The target is the crossover junction endodeoxyribonuclease RuvC from Bacteroidota.

Target sequence: MTHALNEGPEPPEKLIMGIDPGTNVMGYAIIEVRGQRVKVLEYDVLNLGKNKKLTNHAQKLEFIFTQVTRLIEQFLPDELAIEAPFYGVNVQSMLKLGRAQGVAIAAALARQIPYVEYAPSRVKQSVTGNGQASKEQVAAMVVQILKIDADPSKLLDATDALAVALCHHFQSGPTMRLTTTKAGGKPGGPKKKAGATAASWDSFITNNPGRVK

Starting minibinder: QMSHMEIVKALRENVDSLPEDLALDERKELAKKFAEELAAEQAKSEEERQDIINSALTLVRFKPVNQ

Modelled complex:
Amino acid sequence: MTHALNEGPEPPEKLIMGIDPGTNVMGYAIIEVRGQRVKVLEYDVLNLGKNKKLTNHAQKLEFIFTQVTRLIEQFLPDELAIEAPFYGVNVQSMLKLGRAQGVAIAAALARQIPYVEYAPSRVKQSVTGNGQASKEQVAAMVVQILKIDADPSKLLDATDALAVALCHHFQSGPTMRLTTTKAGGKPGGPKKKAGATAASWDSFITNNPGRVK
Amino acid sequence: QMSHMEIVKALRENVDSLPEDLALDERKELAKKFAEELAAEQAKSEEERQDIINSALTLVRFKPVNQ
Repeated sequence: MTHALNEGPEPPEKLIMGIDPGTNVMGYAIIEVRGQRVKVLEYDVLNLGKNKKLTNHAQKLEFIFTQVTRLIEQFLPDELAIEAPFYGVNVQSMLKLGRAQGVAIAAALARQIPYVEYAPSRVKQSVTGNGQASKEQVAAMVVQILKIDADPSKLLDATDALAVALCHHFQSGPTMRLTTTKAGGKPGGPKKKAGATAASWDSFITNNPGRVK
Repeated sequence: QMSHMEIVKALRENVDSLPEDLALDERKELAKKFAEELAAEQAKSEEERQDIINSALTLVRFKPVNQ
């Protein structure tokens, strides 16, 4: 065999950590992005409700902080993507979800890792093209995008964390920048050429409104 | 009738069969054509049809893990 097995320089890697906050189960995932390739490094859950050593909410928050810190130290992600709490639960549960999310964010900020928060509908839209997609639809897309063999019905919280990480990848790609969607766009700049108006789903993601020419 | 998981798997297999040297726009057009044909056979509503097309256009953005 020749030296052809030496593939030459690879695109730079970027590691994205995704978190799906929960009070009984918290999903987490780490993906590696190299150009157009996406590889799962790890995805699993932190089991908070069934861990008998965690007898109160404070112990659950401490455990989340410790475990997210350990994962950050192990994988050294470049960015954290985390799902926002949404309406549909009682006030007490929303407060607990917010605290769990805040602790995970604090673990990242303590290591100077930037984070982005995504609404659940944004995560669903990005992975399936439908902001009202079911968890099963999201899991089906995650399984096929990432070529994972896990039974999605057993690990829906972990595949939700993968979906959050994928959403972040779509939003932070070379053609989808937060600055291209910021209100601070430059209204007086030169007009964009007609090619930028192609109306595919991908073009919508990459050239969406707020961009002035 | 195919399940939703089987539909998404078929969409991924089609995308994986496309030549890697095609431009993204060409890959998207081919993936969309296959998705439209599959949706014509399998979708029971316009919402399902659009979901199948959207899934294909999402999948086309990703390369196989081993590449």

Every structure and binding outcome here is a computed prediction, and none is measured in an experiment.

Design 1. Against the starting binder, which is the first baseline, where does H4W belong: stronger binder, weaker binder, or no change?

Result: A much stronger binder, as predicted. In the binder's first helix, histidine rests against target Q137, while tryptophan covers both Q137 and E136. Its larger ring probably buries more of these side chains' carbon stems. H4W joins the baseline.

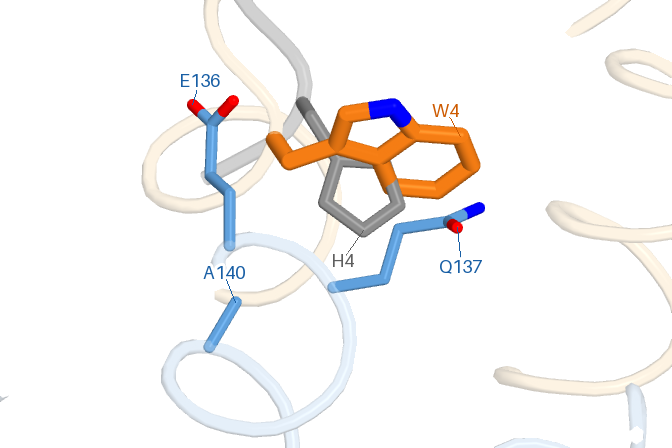
H4W with target E136, Q137 and A140; the old side chain is gray, the new one orange and the target's residues blue. Dashes in these pictures mark polar contacts in a single prediction; a bond that most other predictions lack is treated as absent in the text.

Design 2. Is M5L harmful or helpful to the complex with the target?

Result: Harmful to the modelled complex. Binder M5 reaches from the first helix to target A140, V143 and L155. Leucine keeps only A140, and the binder shifts. A long, flexible chain seems to suit this nonpolar patch better than a branched one, and methionine stays.

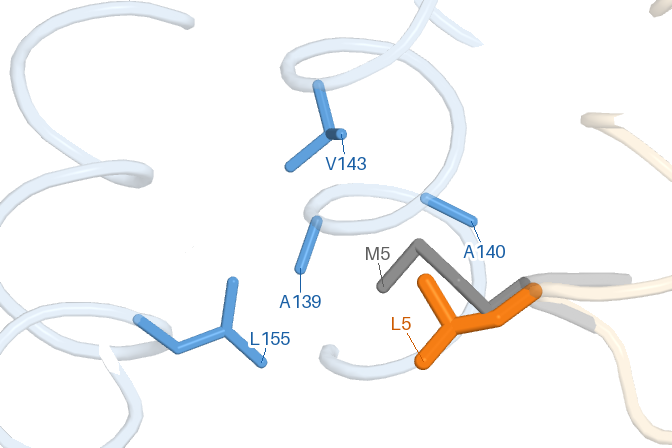
M5L beside target A140, V143 and L155.

Design 3. Does the M5V/L59V variant retain less affinity for the target than the baseline?

Result: Yes, it is predicted to retain far less. Binder V5 only grazes target A140. In the third helix, binder V59 keeps target M141 but loses the leucine's contacts with Q144 and I145. Shortening both side chains probably leaves the interface underfilled, though their shares of the loss are unknown. Neither is kept.

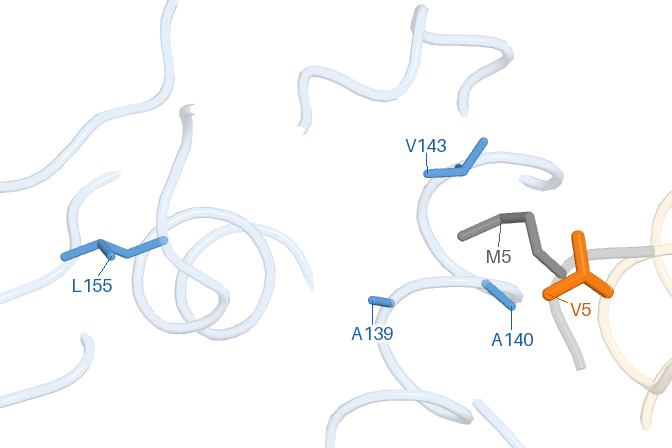
M5V near target A140, V143 and L155.

Design 4. Is D51N/N66E harmful or helpful?

Result: Harmful, going by the prediction. Binder D51, in the third helix, hydrogen-bonds to target N130 and Q137, whereas asparagine bonds only to N130. Binder loop position 66 has no lasting contact before or after. The pose and the placement of charge change too, so the lost bond need not be the cause. The baseline stands.

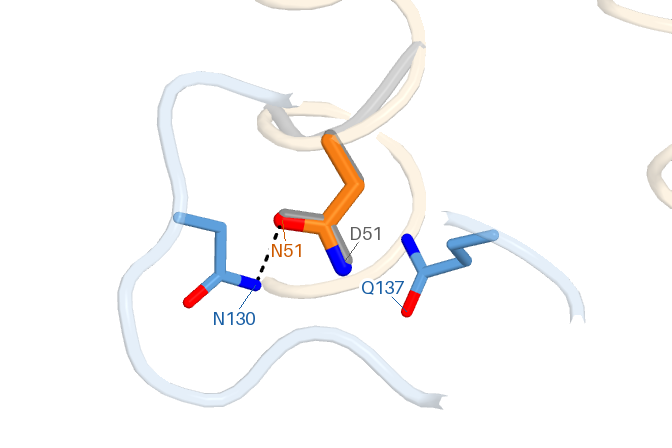
D51N with target N130 and Q137, the old binder overlaid on the new pose.

Design 5. Which bin fits S55F/T58V: stronger binder, weaker binder, or no change?

Result: Stronger binder, by computation. Both third-helix positions already touch target M141. Phenylalanine adds target T128 and Q137, and valine adds V127 and T128. Replacing small hydroxyl-bearing side chains with nonpolar ones plausibly gives the target methionine better cover. The credit belongs to the pair, and both enter the baseline.

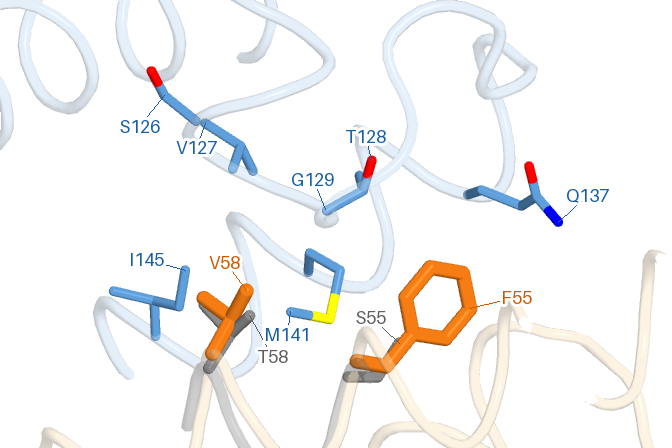
S55F/T58V among target V127, T128, Q137 and M141.

Design 6. Does M5L/V8Y help or harm the complex?

Result: It harms the predicted complex greatly. Binder V8 normally nestles among target A140, M141 and Q144, but this variant cannot be placed reliably on the target. Tyrosine may be too bulky for that spot, although M5L is already unfavorable alone. Both are dropped.

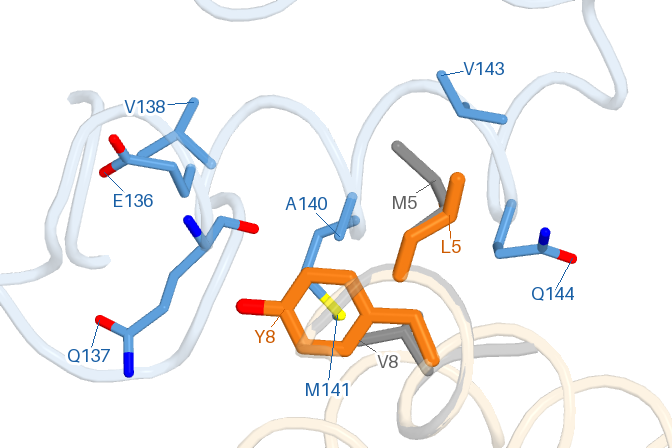
M5L/V8Y overlaid on the earlier pose, near target A140, M141, V143 and Q144.

Design 7. Does the F55L variant hold less affinity than the baseline?

Result: No, its expected affinity is about the same. Leucine keeps the contacts with target T128 and M141 and gives up Q137. This suggests that nonpolar bulk is enough at binder position 55, with no special need for a ring. F55 remains in the baseline.

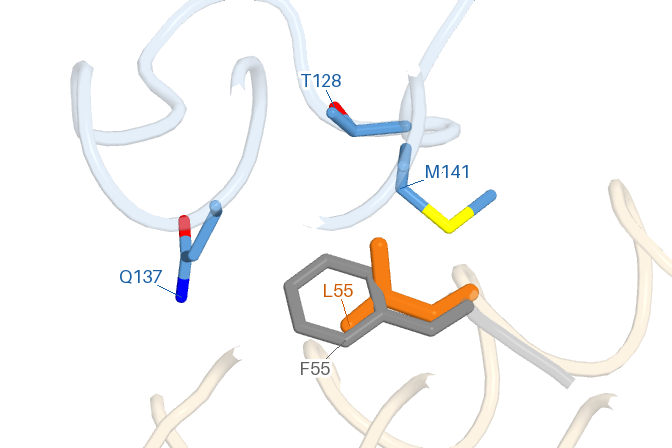
F55L against target T128, Q137 and M141.

Design 8. Is E47Q/N54R helpful or harmful?

Result: Neither, as modelled. In the third helix, binder Q47 just brushes target N130, where glutamate has no stable contact. Binder R54 still lies against target G129 but loses the asparagine's hydrogen bond to its backbone. That bond appears dispensable in this pairing. The baseline is unchanged.

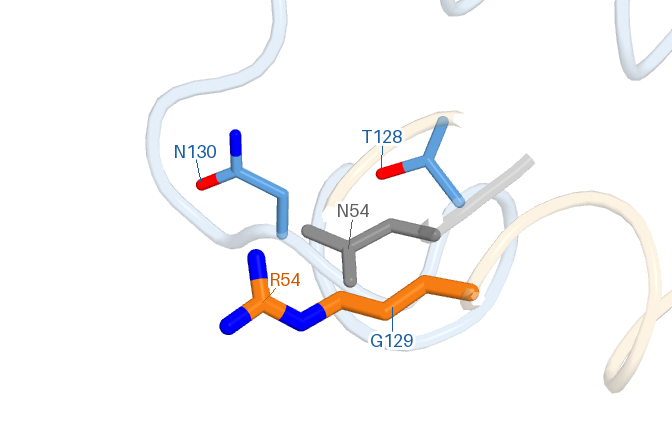
N54R beside target T128, G129 and N130.

Design 9. How would you sort R12I/F55R: stronger binder, weaker binder, or no change?

Result: A far weaker binder in the prediction. No dependable pose emerges. Isoleucine cannot make the hydrogen bonds that binder R12 sends from the first helix to the backbone of target Q144 and I145. Arginine at binder position 55 would bring a charge next to nonpolar target M141. Either could be costly, and neither is adopted.

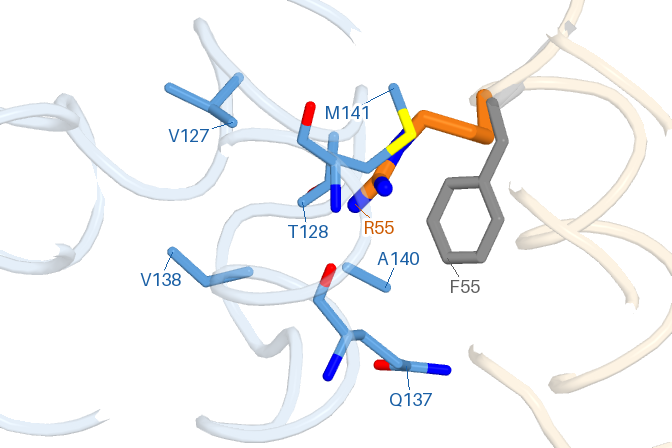
F55R overlaid on the earlier pose, with target T128, Q137 and M141.

Design 10. Is V8W/K9L harmful or helpful to the complex?

Result: Very harmful, the computation says. In the baseline, binder V8 sits against target A140, M141 and Q144, and binder K9 lies along that same glutamine. The variant's placement is too uncertain to read contacts from. Crowding by a large ring at position 8 is again plausible, but K9L may contribute. V8 and K9 stay.

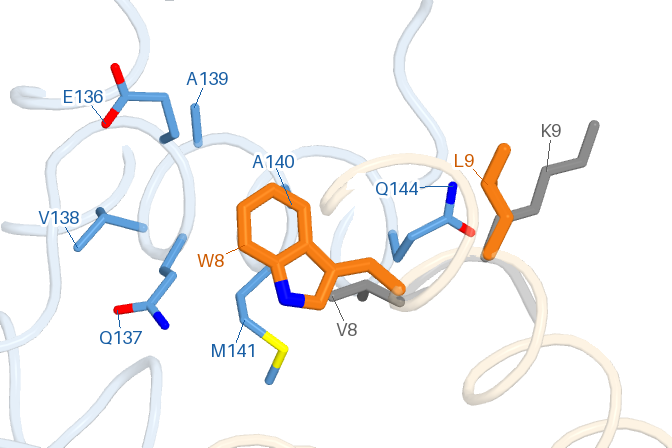
V8W/K9L overlaid on the earlier pose, by target A140, M141 and Q144.

Design 11. Does N54D/F55Y leave the binder with less affinity than the baseline?

Result: Yes, with far less predicted affinity. Binder D54 loses the backbone hydrogen bond to target G129. Binder Y55 keeps target T128 and M141 and bonds to Q137, while binder D51 loses its own bond to that residue. A carboxylate near the target loop's carbonyls may be unfavorable, or the new hydroxyl may upset local bonding. Neither substitution is carried forward.

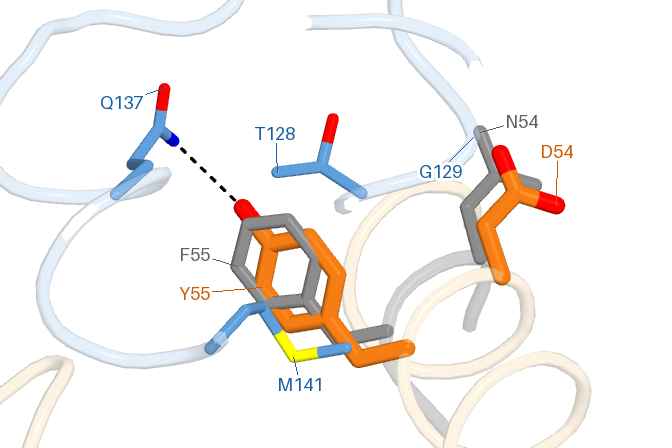
N54D/F55Y with target T128, G129, Q137 and M141.

Design 12. Does W4H/L57H help or harm?

Result: It does considerable harm in the model. Returning to histidine removes the contact with target E136, and binder position 57 makes no persistent target contact in either form. The loss agrees with the benefit of tryptophan in design 1, though L57H could also unsettle the third helix. The baseline keeps W4 and L57.

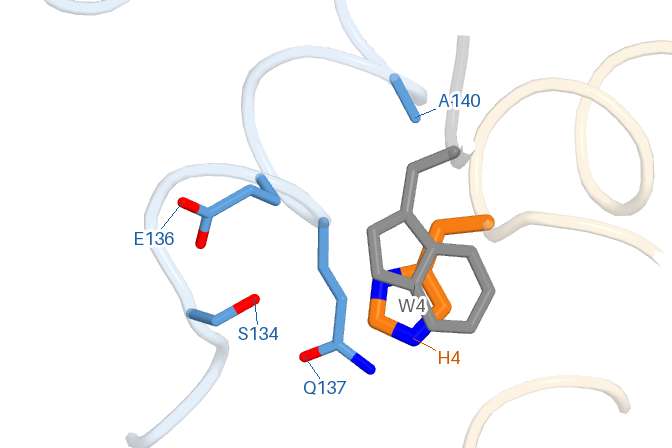
W4H next to target E136, Q137 and A140.

Design 13. Does D51Q/R61K count as a stronger binder, a weaker binder, or no change?

Result: Essentially no change is predicted. Binder Q51 keeps a hydrogen bond to target N130 and trades the one to Q137 for the backbone of T128. Binder K61 only skims target Q36. Position 51 seems able to use alternative polar partners. The baseline stays as it is.

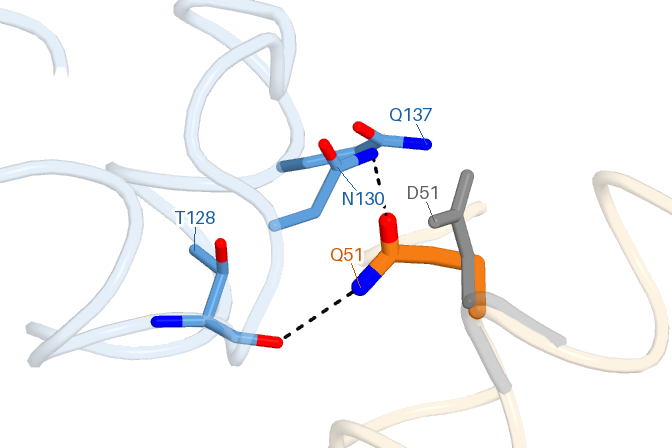
D51Q among target T128, N130 and Q137.

Design 14. For the complex with the target, is F62H/P64G harmful or helpful?

Result: Helpful, according to the prediction. Binder H62 keeps the phenylalanine's contact with target F170 but releases I145, which binder L59 now touches. Binder G64 lightly meets target Q36 and R37, and binder V65 gains target V38. Removing the rigid proline may let the end of the third helix settle differently, but neither substitution is tested alone. Both join the baseline.

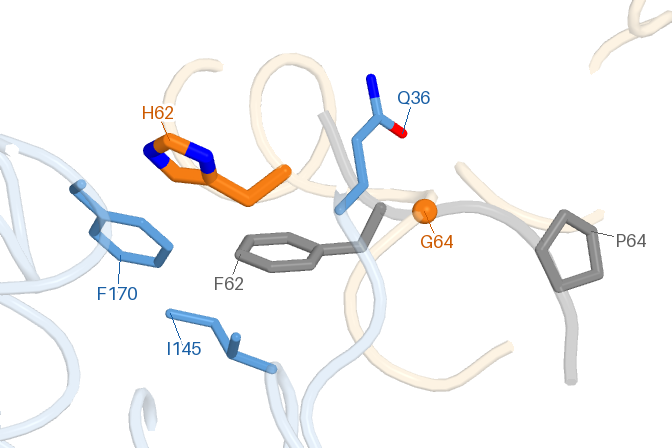
F62H/P64G with target Q36, I145 and F170.

Design 15. Does the R12E/Q67R variant retain less affinity than the baseline?

Result: Yes, its computed affinity is lower. Binder E12 turns a like-charge encounter with target K147 into a salt bridge, and the backbone of terminal binder R67 bonds to target R37. However, binder R12's hydrogen bond to target Q144 disappears, as does binder L59's contact with target I145. These losses may outweigh the attractive charge pair. Both substitutions are set aside.

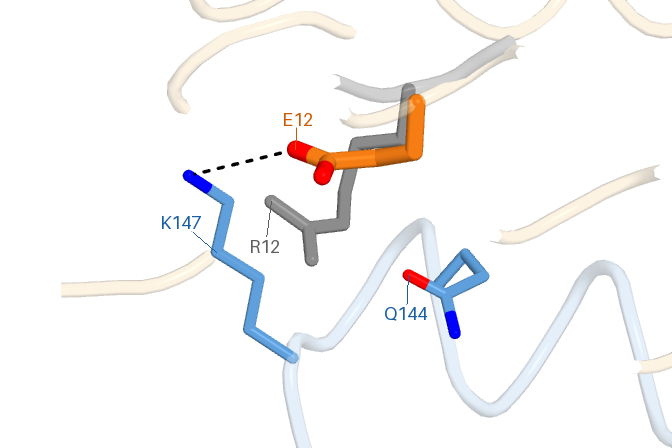
R12E beside target Q144 and K147.

Design 16. Is D51H/N66D harmful or helpful?

Result: Neither, it appears from the model. Binder H51 maintains hydrogen bonds with target N130 and Q137. Binder N66 rests on target L146 and K147, whereas aspartate forms a salt bridge with the lysine. Binder L59 again loses target I145, so gains and losses may cancel. The baseline is retained.

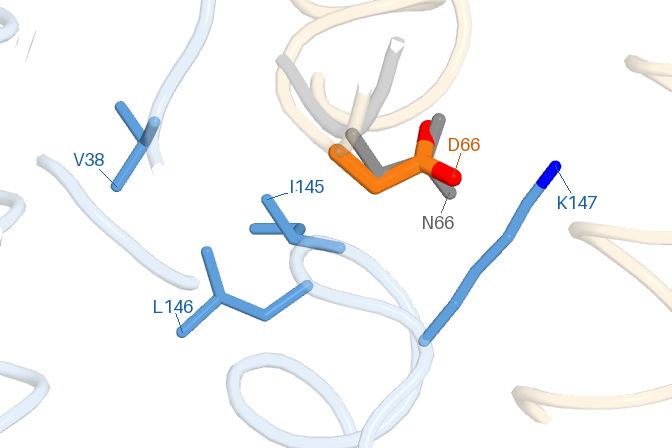
N66D near target V38, I145, L146 and K147.

The best binder overall is design 14, which carries H4W/S55F/T58V/F62H/P64G. It is predicted to bind far better than the start, with a confidently modelled interface.

Its sequence: QMSWMEIVKALRENVDSLPEDLALDERKELAKKFAEELAAEQAKSEEERQDIINFALVLVRHKGVNQ

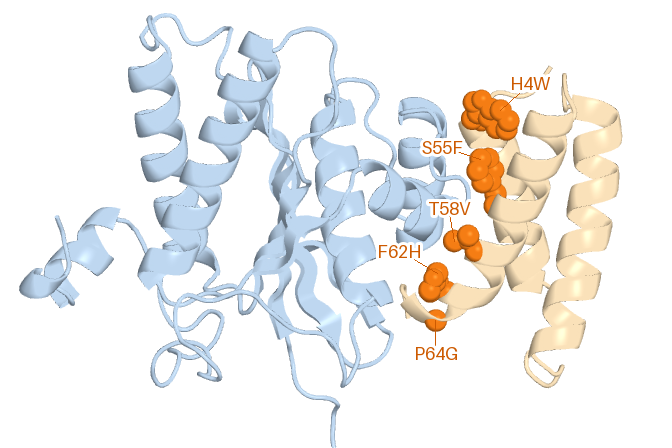
The whole final complex, with the target pale blue, the binder pale orange and side chains that differ from the start as orange spheres.

The predictions favor a binder whose first and third helices cover the target helix from E136 to I145. On the binder's first helix, they prefer a broad ring at position 4, methionine's reach at 5 and compact valine at 8. Binder R12 bonds to target Q144, and binder D16, never varied, pairs with target K147.

On the binder's third helix, they favor nonpolar side chains around target M141: phenylalanine or leucine at 55, valine at 58 and leucine at 59. Binder position 51 accepts several polar residues facing target N130. The binder's H62/G64 pair is favored, with neighboring V65 lying against target V38.

The predictions argue against shortening binder M5 or returning W4 to histidine. On evidence from paired substitutions only, they also discourage large rings at binder position 8, replacing R12, arginine at 55, valine at 59, D51N/N66E and N54D/F55Y. Neither design that adds a salt bridge to target K147 improves predicted binding, so close packing looks like the better priority.